Mutations in a Minibinder Against the Chemotaxis Protein CheW

The target is the chemotaxis protein CheW from Alphaproteobacteria, in a sequence that may be a single domain of it.

Target sequence: MTATSELKSASEAEAPAKGGVPLQFISFRVGQEEYAIDIMSVREIKGWTETTELPNQPEFVRGVVNLRGTIVPIFDLGCRFGLGLTKATPTHVVIIVAVNERTIGLLVDAVSDILDVQSDEIKPVPDVDRTIGSEFLAGIIAAQDGMVVLLSLQNLLSRQVIGETSAVAA

Starting binder, 78 residues: RRKIRRFKRELERFAREREGRGSPNVQVARLLIRLADNPGLSDEEYVRYVRFVYRLLKNSGDLDAELERDLEEFLREQ

In silico complex, binder last:
Amino acid sequence: MTATSELKSASEAEAPAKGGVPLQFISFRVGQEEYAIDIMSVREIKGWTETTELPNQPEFVRGVVNLRGTIVPIFDLGCRFGLGLTKATPTHVVIIVAVNERTIGLLVDAVSDILDVQSDEIKPVPDVDRTIGSEFLAGIIAAQDGMVVLLSLQNLLSRQVIGETSAVAA
Amino acid sequence: RRKIRRFKRELERFAREREGRGSPNVQVARLLIRLADNPGLSDEEYVRYVRFVYRLLKNSGDLDAELERDLEEFLREQ
């Protein structure tokens, strides 16, 4: 029984998984809301520093930083979600994430928690919500302190978002 | 377990000395304090999360010397 053997190997040190596959996220605050992303995509957590601005970019692209020779674009998530340009200070956080060989920085207000949940604890996003950025929303997790909105890094880094930026630069 | 409680007290002191939202180091310290109080985490899981965030802060070059010492001492004991 291959499936049973593989489950036992993957989680032998823990009690049997209940209701799904264990998943881990790191949560952070943007405005009045808590969001989370896959912890396995996170590479660094650092304080906000001034960026080098790029011409002809959407407002939410705050610019780029040089991380040890790699040029990394910094996205202002609050701005992307319609809250206006973040008034960033050194207490604001840049989360460096990597997905599919692309590295970006996410400007957020603060880092909050690590969430260890089962996949069946992730609830779908309601259809009636047409907020800005709804295409990035992958689910909702009910935490003790309230709801946490799970983001899809794949959708956040989609060709549509990056392609629009690149097309303008050409 | 006893080492986790001592480590938590060290993190609480670090964060208290730097009240407010604070730097990313303070925010991570508070995150680790919250995780220490999470009854759903085993000691082994907690240590893995401590090691993970230590790496994230160290990679960034932003790690406060006092926090770095506390993190490294705790991890060395594991």

Every structure described here, and every gain, loss or neutral effect, is a computed estimate rather than a laboratory measurement.

The first mutant carries two mutations, R34T and Y49W. In the starting binder, the first parent, R34 on helix 2 forms a salt bridge with target D113. Y49 on helix 3 lies against target Q24 and I114 and hydrogen-bonds to D116. The R34T, Y49W variant is predicted to bind the target far less tightly than the parent, which stays unchanged. The model finds no dependable placement for either new side chain. Threonine has no charge to offer D113, which may contribute, but the pair cannot be separated here.

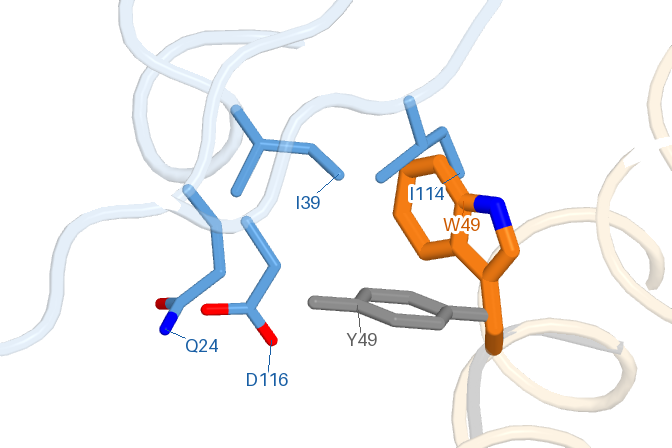
Y49->W, with the old side chain in gray, the new one in orange and target residues Q24, I39, I114 and D116 in blue; the variant is laid onto the parent's pose. Throughout, dashed lines are the polar contacts of just the one model drawn; the text follows the consensus of the predictions, so the two can differ.

The next mutant combines Y49K with S60Q. Y49 makes the contacts just described, and S60, further along helix 3, rests on target K46. With Y49K and S60Q in place, predicted binding to the target is much weaker than for the parent, so neither mutation is kept. No reliable pose emerges, so the new contacts are unknown. Lysine lacks both the ring and the hydroxyl of tyrosine, a plausible part of the loss, though S60Q could share in it.

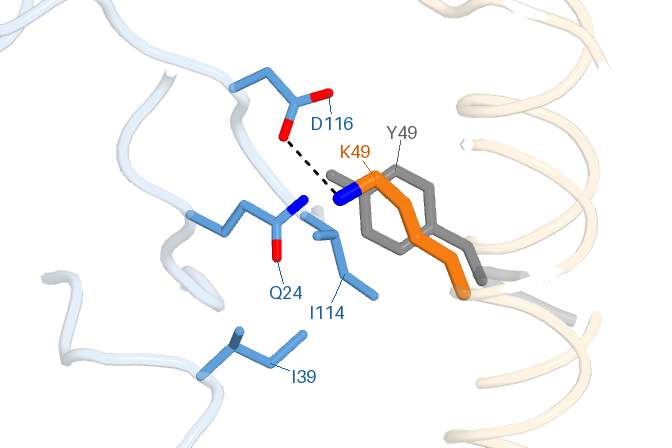
Y49->K, shown with target residues Q24, I39, I114 and D116.

Q27Y is a single mutation on helix 2. The side chain of Q27 hydrogen-bonds to the backbone of target T91 and V111, and it also lies against A110. The predicted interface of the Q27Y mutant is likely far worse than that of the parent, and Q27 stays. The model does not settle on a pose for Y27. Tyrosine is bulkier than glutamine and has no amide group, so it probably cannot replace the paired hydrogen bonds.

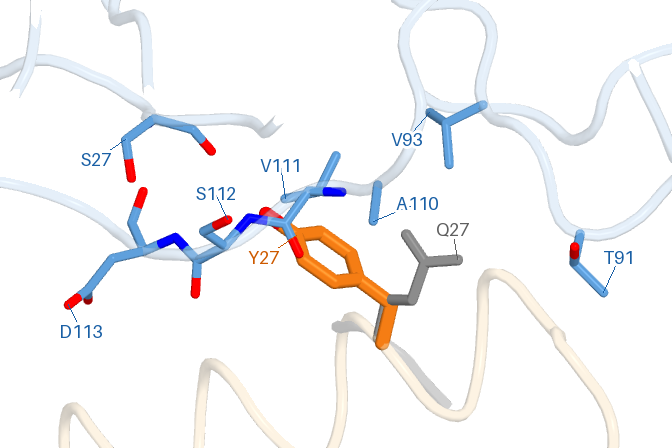
Q27->Y, laid onto the parent's pose, beside target residues S27, T91, V93, A110, V111, S112 and D113.

R21I changes the loop before helix 2, where R21 only grazes target T91, D109 and A110. With R21I in place, the binder plausibly binds the target much worse, and the parent keeps its arginine. The mutant has no trustworthy pose. Isoleucine removes a positive charge near the acidic D109, which may matter, but contacts this slight do not account for so large a predicted drop.

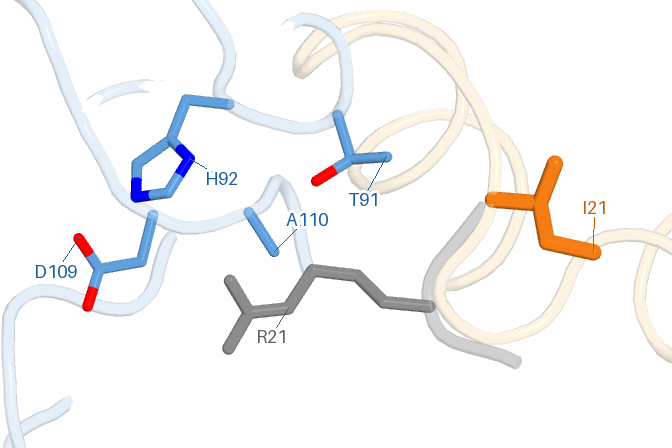
R21->I, laid onto the parent's pose, near target residues T91, H92, D109 and A110.

S60G removes the small side chain that rests on target K46 from helix 3. In the S60G variant, recognition of the target is predicted to be better, and the mutation is carried forward: G60 now belongs to the parent. G60 itself only brushes target E44, I45 and K46, while the backbone of L56 gains a hydrogen bond to the backbone of I45. A likely reason is size, since glycine may let helix 3 sit more comfortably against this strand.

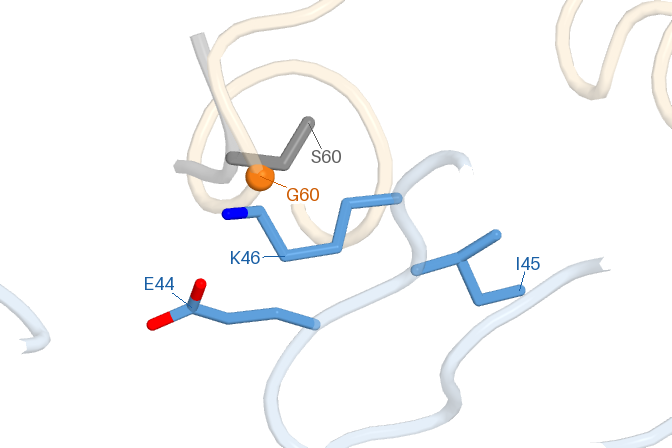
S60->G, with target residues E44, I45 and K46.

R34K exchanges one positively charged residue for another on helix 2. In the model of the present parent, R34 has only light contact with target S112 and D113. The R34K variant should bind the target about as well as the parent, by prediction, and R34 is retained. K34 forms a salt bridge with D113, and P24 of the binder now also touches K46. The near-tie probably reflects the positive charge that both side chains carry beside an aspartate.

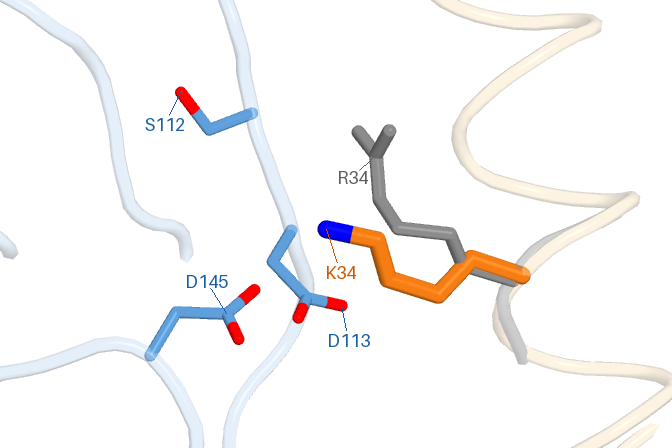
R34->K, with target residues S112, D113 and D145.

R34D and R48K come together in the next mutant. R34 lies near target S112 and D113, as before, whereas R48 on helix 3 has no steady contact with the target. With both mutations in place, predicted binding to the target is far weaker than for the parent, which is left as it was. The model gives no firm pose. Aspartate at position 34 would set a negative charge near the negative D113, a likely source of repulsion, although R48K is not tested separately.

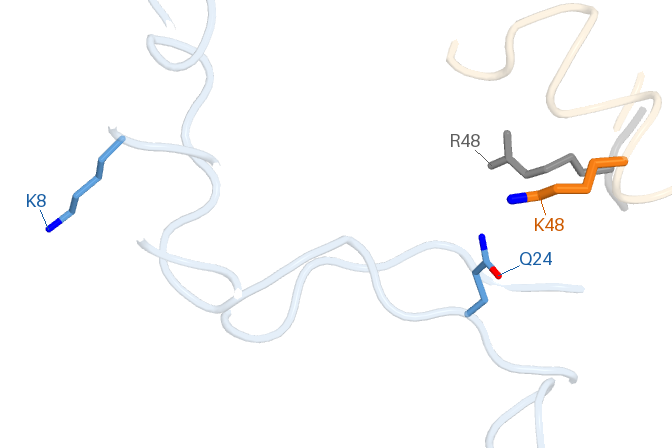
R48->K, with target residues K8 and Q24.

L56V and N59D alter two helix 3 residues. L56 lies against target V42, R43, E44 and I45, and its backbone bonds to that of I45. N59 touches E44, its side chain hydrogen-bonds to the backbone of R43, and its own backbone bonds to R68. The predicted interface of the L56V, N59D mutant is likely better than that of the parent, and both mutations are kept. V56 preserves every contact of L56. D59 keeps only E44, while F52 gains V42 and L57 gains I45. The gain belongs to the pair, and the contacts do not clearly explain it, since hydrogen bonds are lost.

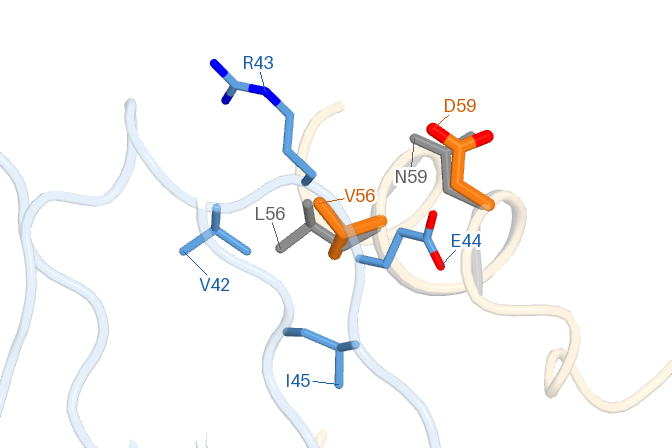
L56->V and N59->D, with target residues V42, R43, E44 and I45.

P24Y and D59N are combined next. P24, on helix 2, lies against target G47 and V93, and D59 touches E44. With P24Y and D59N in place, the binder plausibly binds the target much worse, so P24 and D59 remain in the parent. Y24 shifts its contact to K46 and G47 and no longer meets V93. N59 regains the hydrogen bond to the backbone of R43, yet V56 loses V42. Tyrosine may simply be too large to keep the contact with V93, but D59N may also contribute.

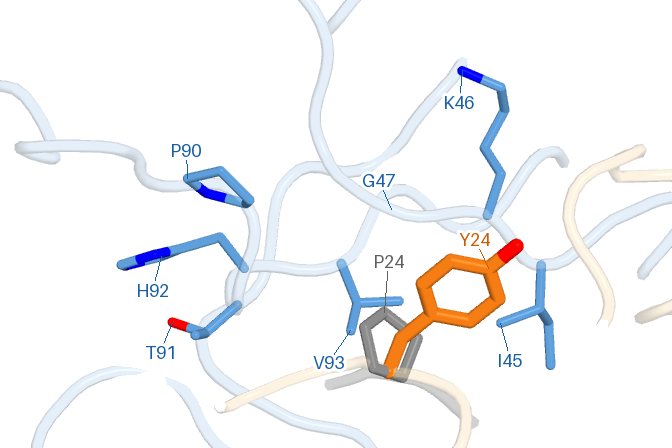
P24->Y, with target residues I45, K46, G47, P90, T91, H92 and V93.

R34K is examined again, now in the parent that carries G60, V56 and D59. Here R34 hydrogen-bonds to the backbone of target S112 and forms a salt bridge with D113. In the R34K variant, recognition of the target is predicted to be essentially intact, and the parent stays as it is. K34 loses the hydrogen bond to S112 but keeps the salt bridge and lies along D113. The shared positive charge again seems to be what counts.

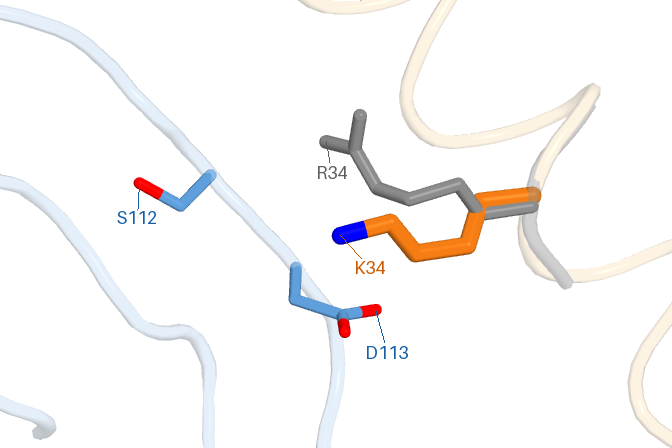
R34->K in the later parent, with target residues S112 and D113.

Q27M and E45D form another double mutant. Q27 still hydrogen-bonds to the backbone of target T91 and V111 and touches A110, while E45 on helix 3 sits near D116, a residue of like charge. The Q27M, E45D variant is predicted to bind the target far less tightly than the parent, and neither mutation is adopted. No dependable pose results. Methionine, like tyrosine, lacks the amide of glutamine, which may explain much of the loss, but the role of E45D remains open.

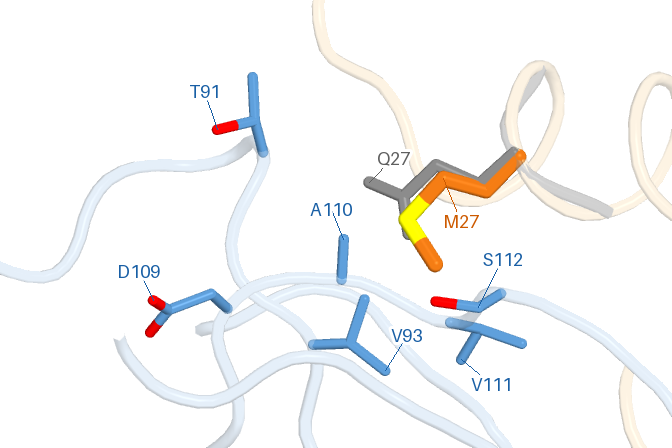
Q27->M, laid onto the parent's pose, with target residues T91, V93, D109, A110, V111 and S112.

G22R places a long, charged side chain in the loop before helix 2, where G22 just grazes target T91. With G22R in place, predicted binding to the target is much weaker than for the parent, and the glycine stays. The model cannot place R22 with confidence. Arginine is far larger than glycine, and crowding is a reasonable suspicion, although no contact confirms it.

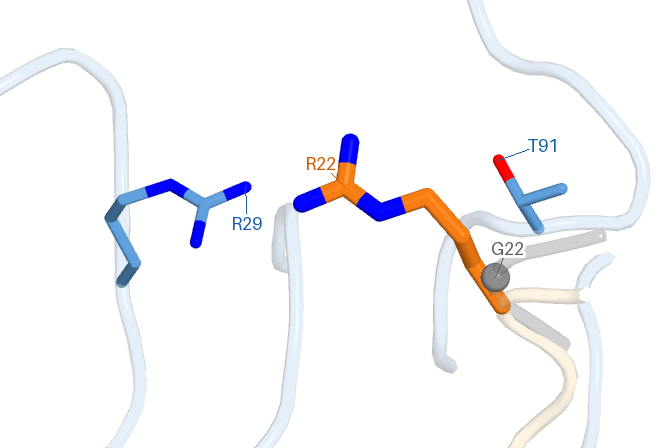
G22->R, with target residues R29 and T91.

R21Q and R34L remove two positive charges at once. R21 only grazes target T91, while R34 has its hydrogen bond to the backbone of S112 and its salt bridge with D113. The predicted interface of the R21Q, R34L mutant is likely far worse than that of the parent, which keeps both arginines. Again there is no reliable pose. Leucine cannot form a salt bridge with D113, a probable cost, but the share due to R21Q is unknown.

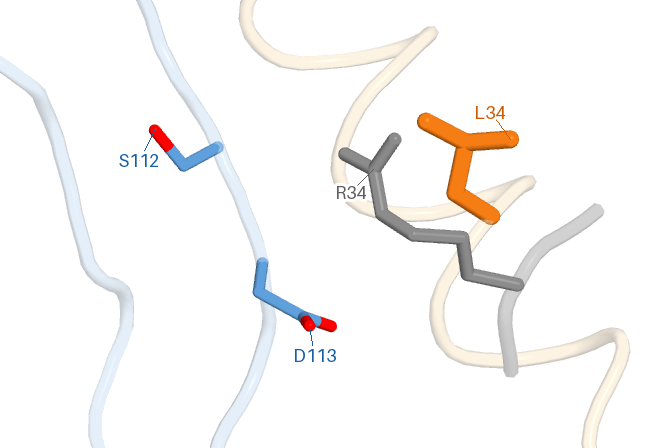
R34->L, laid onto the parent's pose, with target residues S112 and D113.

P24N puts a polar side chain in place of the proline that lies against target G47 and V93. With P24N in place, the binder plausibly binds the target much worse, and P24 is retained. The new residue has no settled pose. Asparagine is polar and probably a poor partner for the greasy V93.

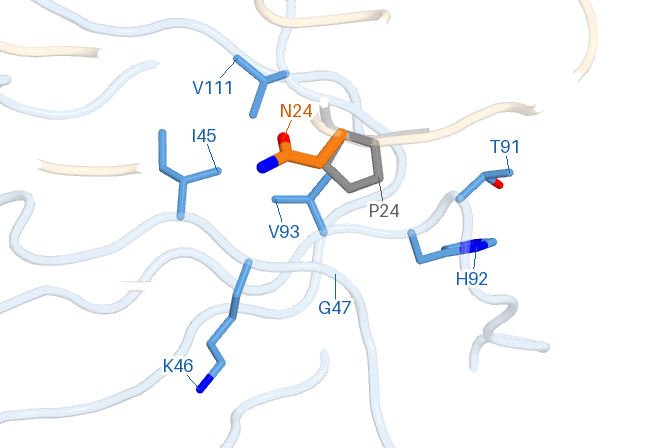
P24->N, laid onto the parent's pose, with target residues I45, K46, G47, T91, H92, V93 and V111.

P24V changes the same proline, with its contacts to target G47 and V93, into a small branched residue. In the P24V variant, recognition of the target is predicted to be better, and V24 enters the parent. V24 keeps V93 but gives up G47, and L57 loses its contact with I45. The contact count does not explain the gain, though a compact, greasy side chain does suit V93.

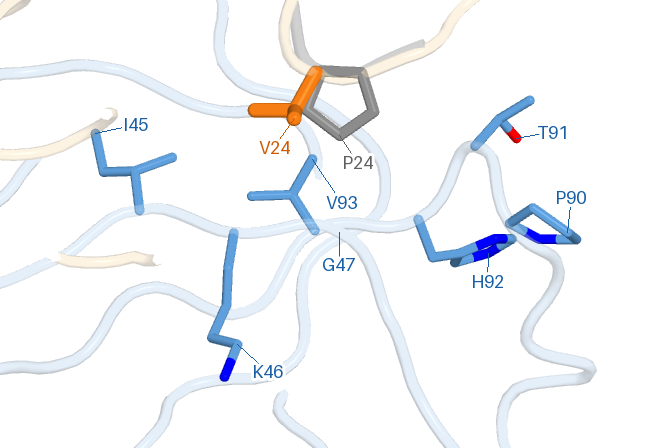
P24->V, with target residues I45, K46, G47, P90, T91, H92 and V93.

This last parent is the best design overall. It carries P24V, L56V, N59D and S60G, and is predicted to bind far better than the starting binder.

Final binder: RRKIRRFKRELERFAREREGRGSVNVQVARLLIRLADNPGLSDEEYVRYVRFVYRVLKDGGDLDAELERDLEEFLREQ

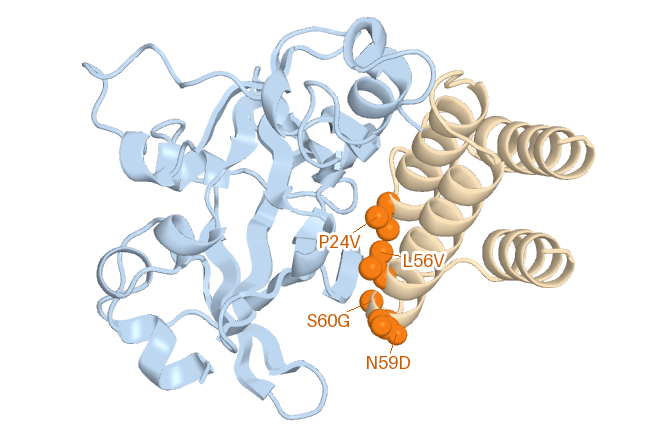
The whole final complex, with the target in pale blue, the binder in pale orange and the side chains that differ from the start as orange spheres.

The predictions favor a binder that meets this target with two helices of different character. On helix 2, position 24 favors a small, greasy residue against V93; asparagine fares far worse, as does tyrosine, though only alongside D59N. Position 27 favors glutamine, whose side chain reaches the backbone of T91 and V111. Position 34 wants a positive charge near D113: arginine and lysine are nearly equal, while every mutant without that charge falls far behind, each with a second mutation present. L31 and L35 supply greasy contact around S112, D113 and I114, but are never varied.

On helix 3, Y49 joins an aromatic surface for Q24, I39 and I114 to a hydrogen bond with D116, and both mutants that replace it do badly, again in company. F52 lies on I39, V42 and I114. Valine at 56 and aspartate at 59 are favored as a pair, without a verdict on either alone. Glycine suits position 60 beside K46, and the bulkier glutamine appears only in a poor double mutant. In the loop before helix 2, the predictions favor leaving G22 small and R21 unchanged, even though both barely meet the target. What to avoid, then, is negative charge facing D113, bulk at position 22, and the loss of the glutamine at 27.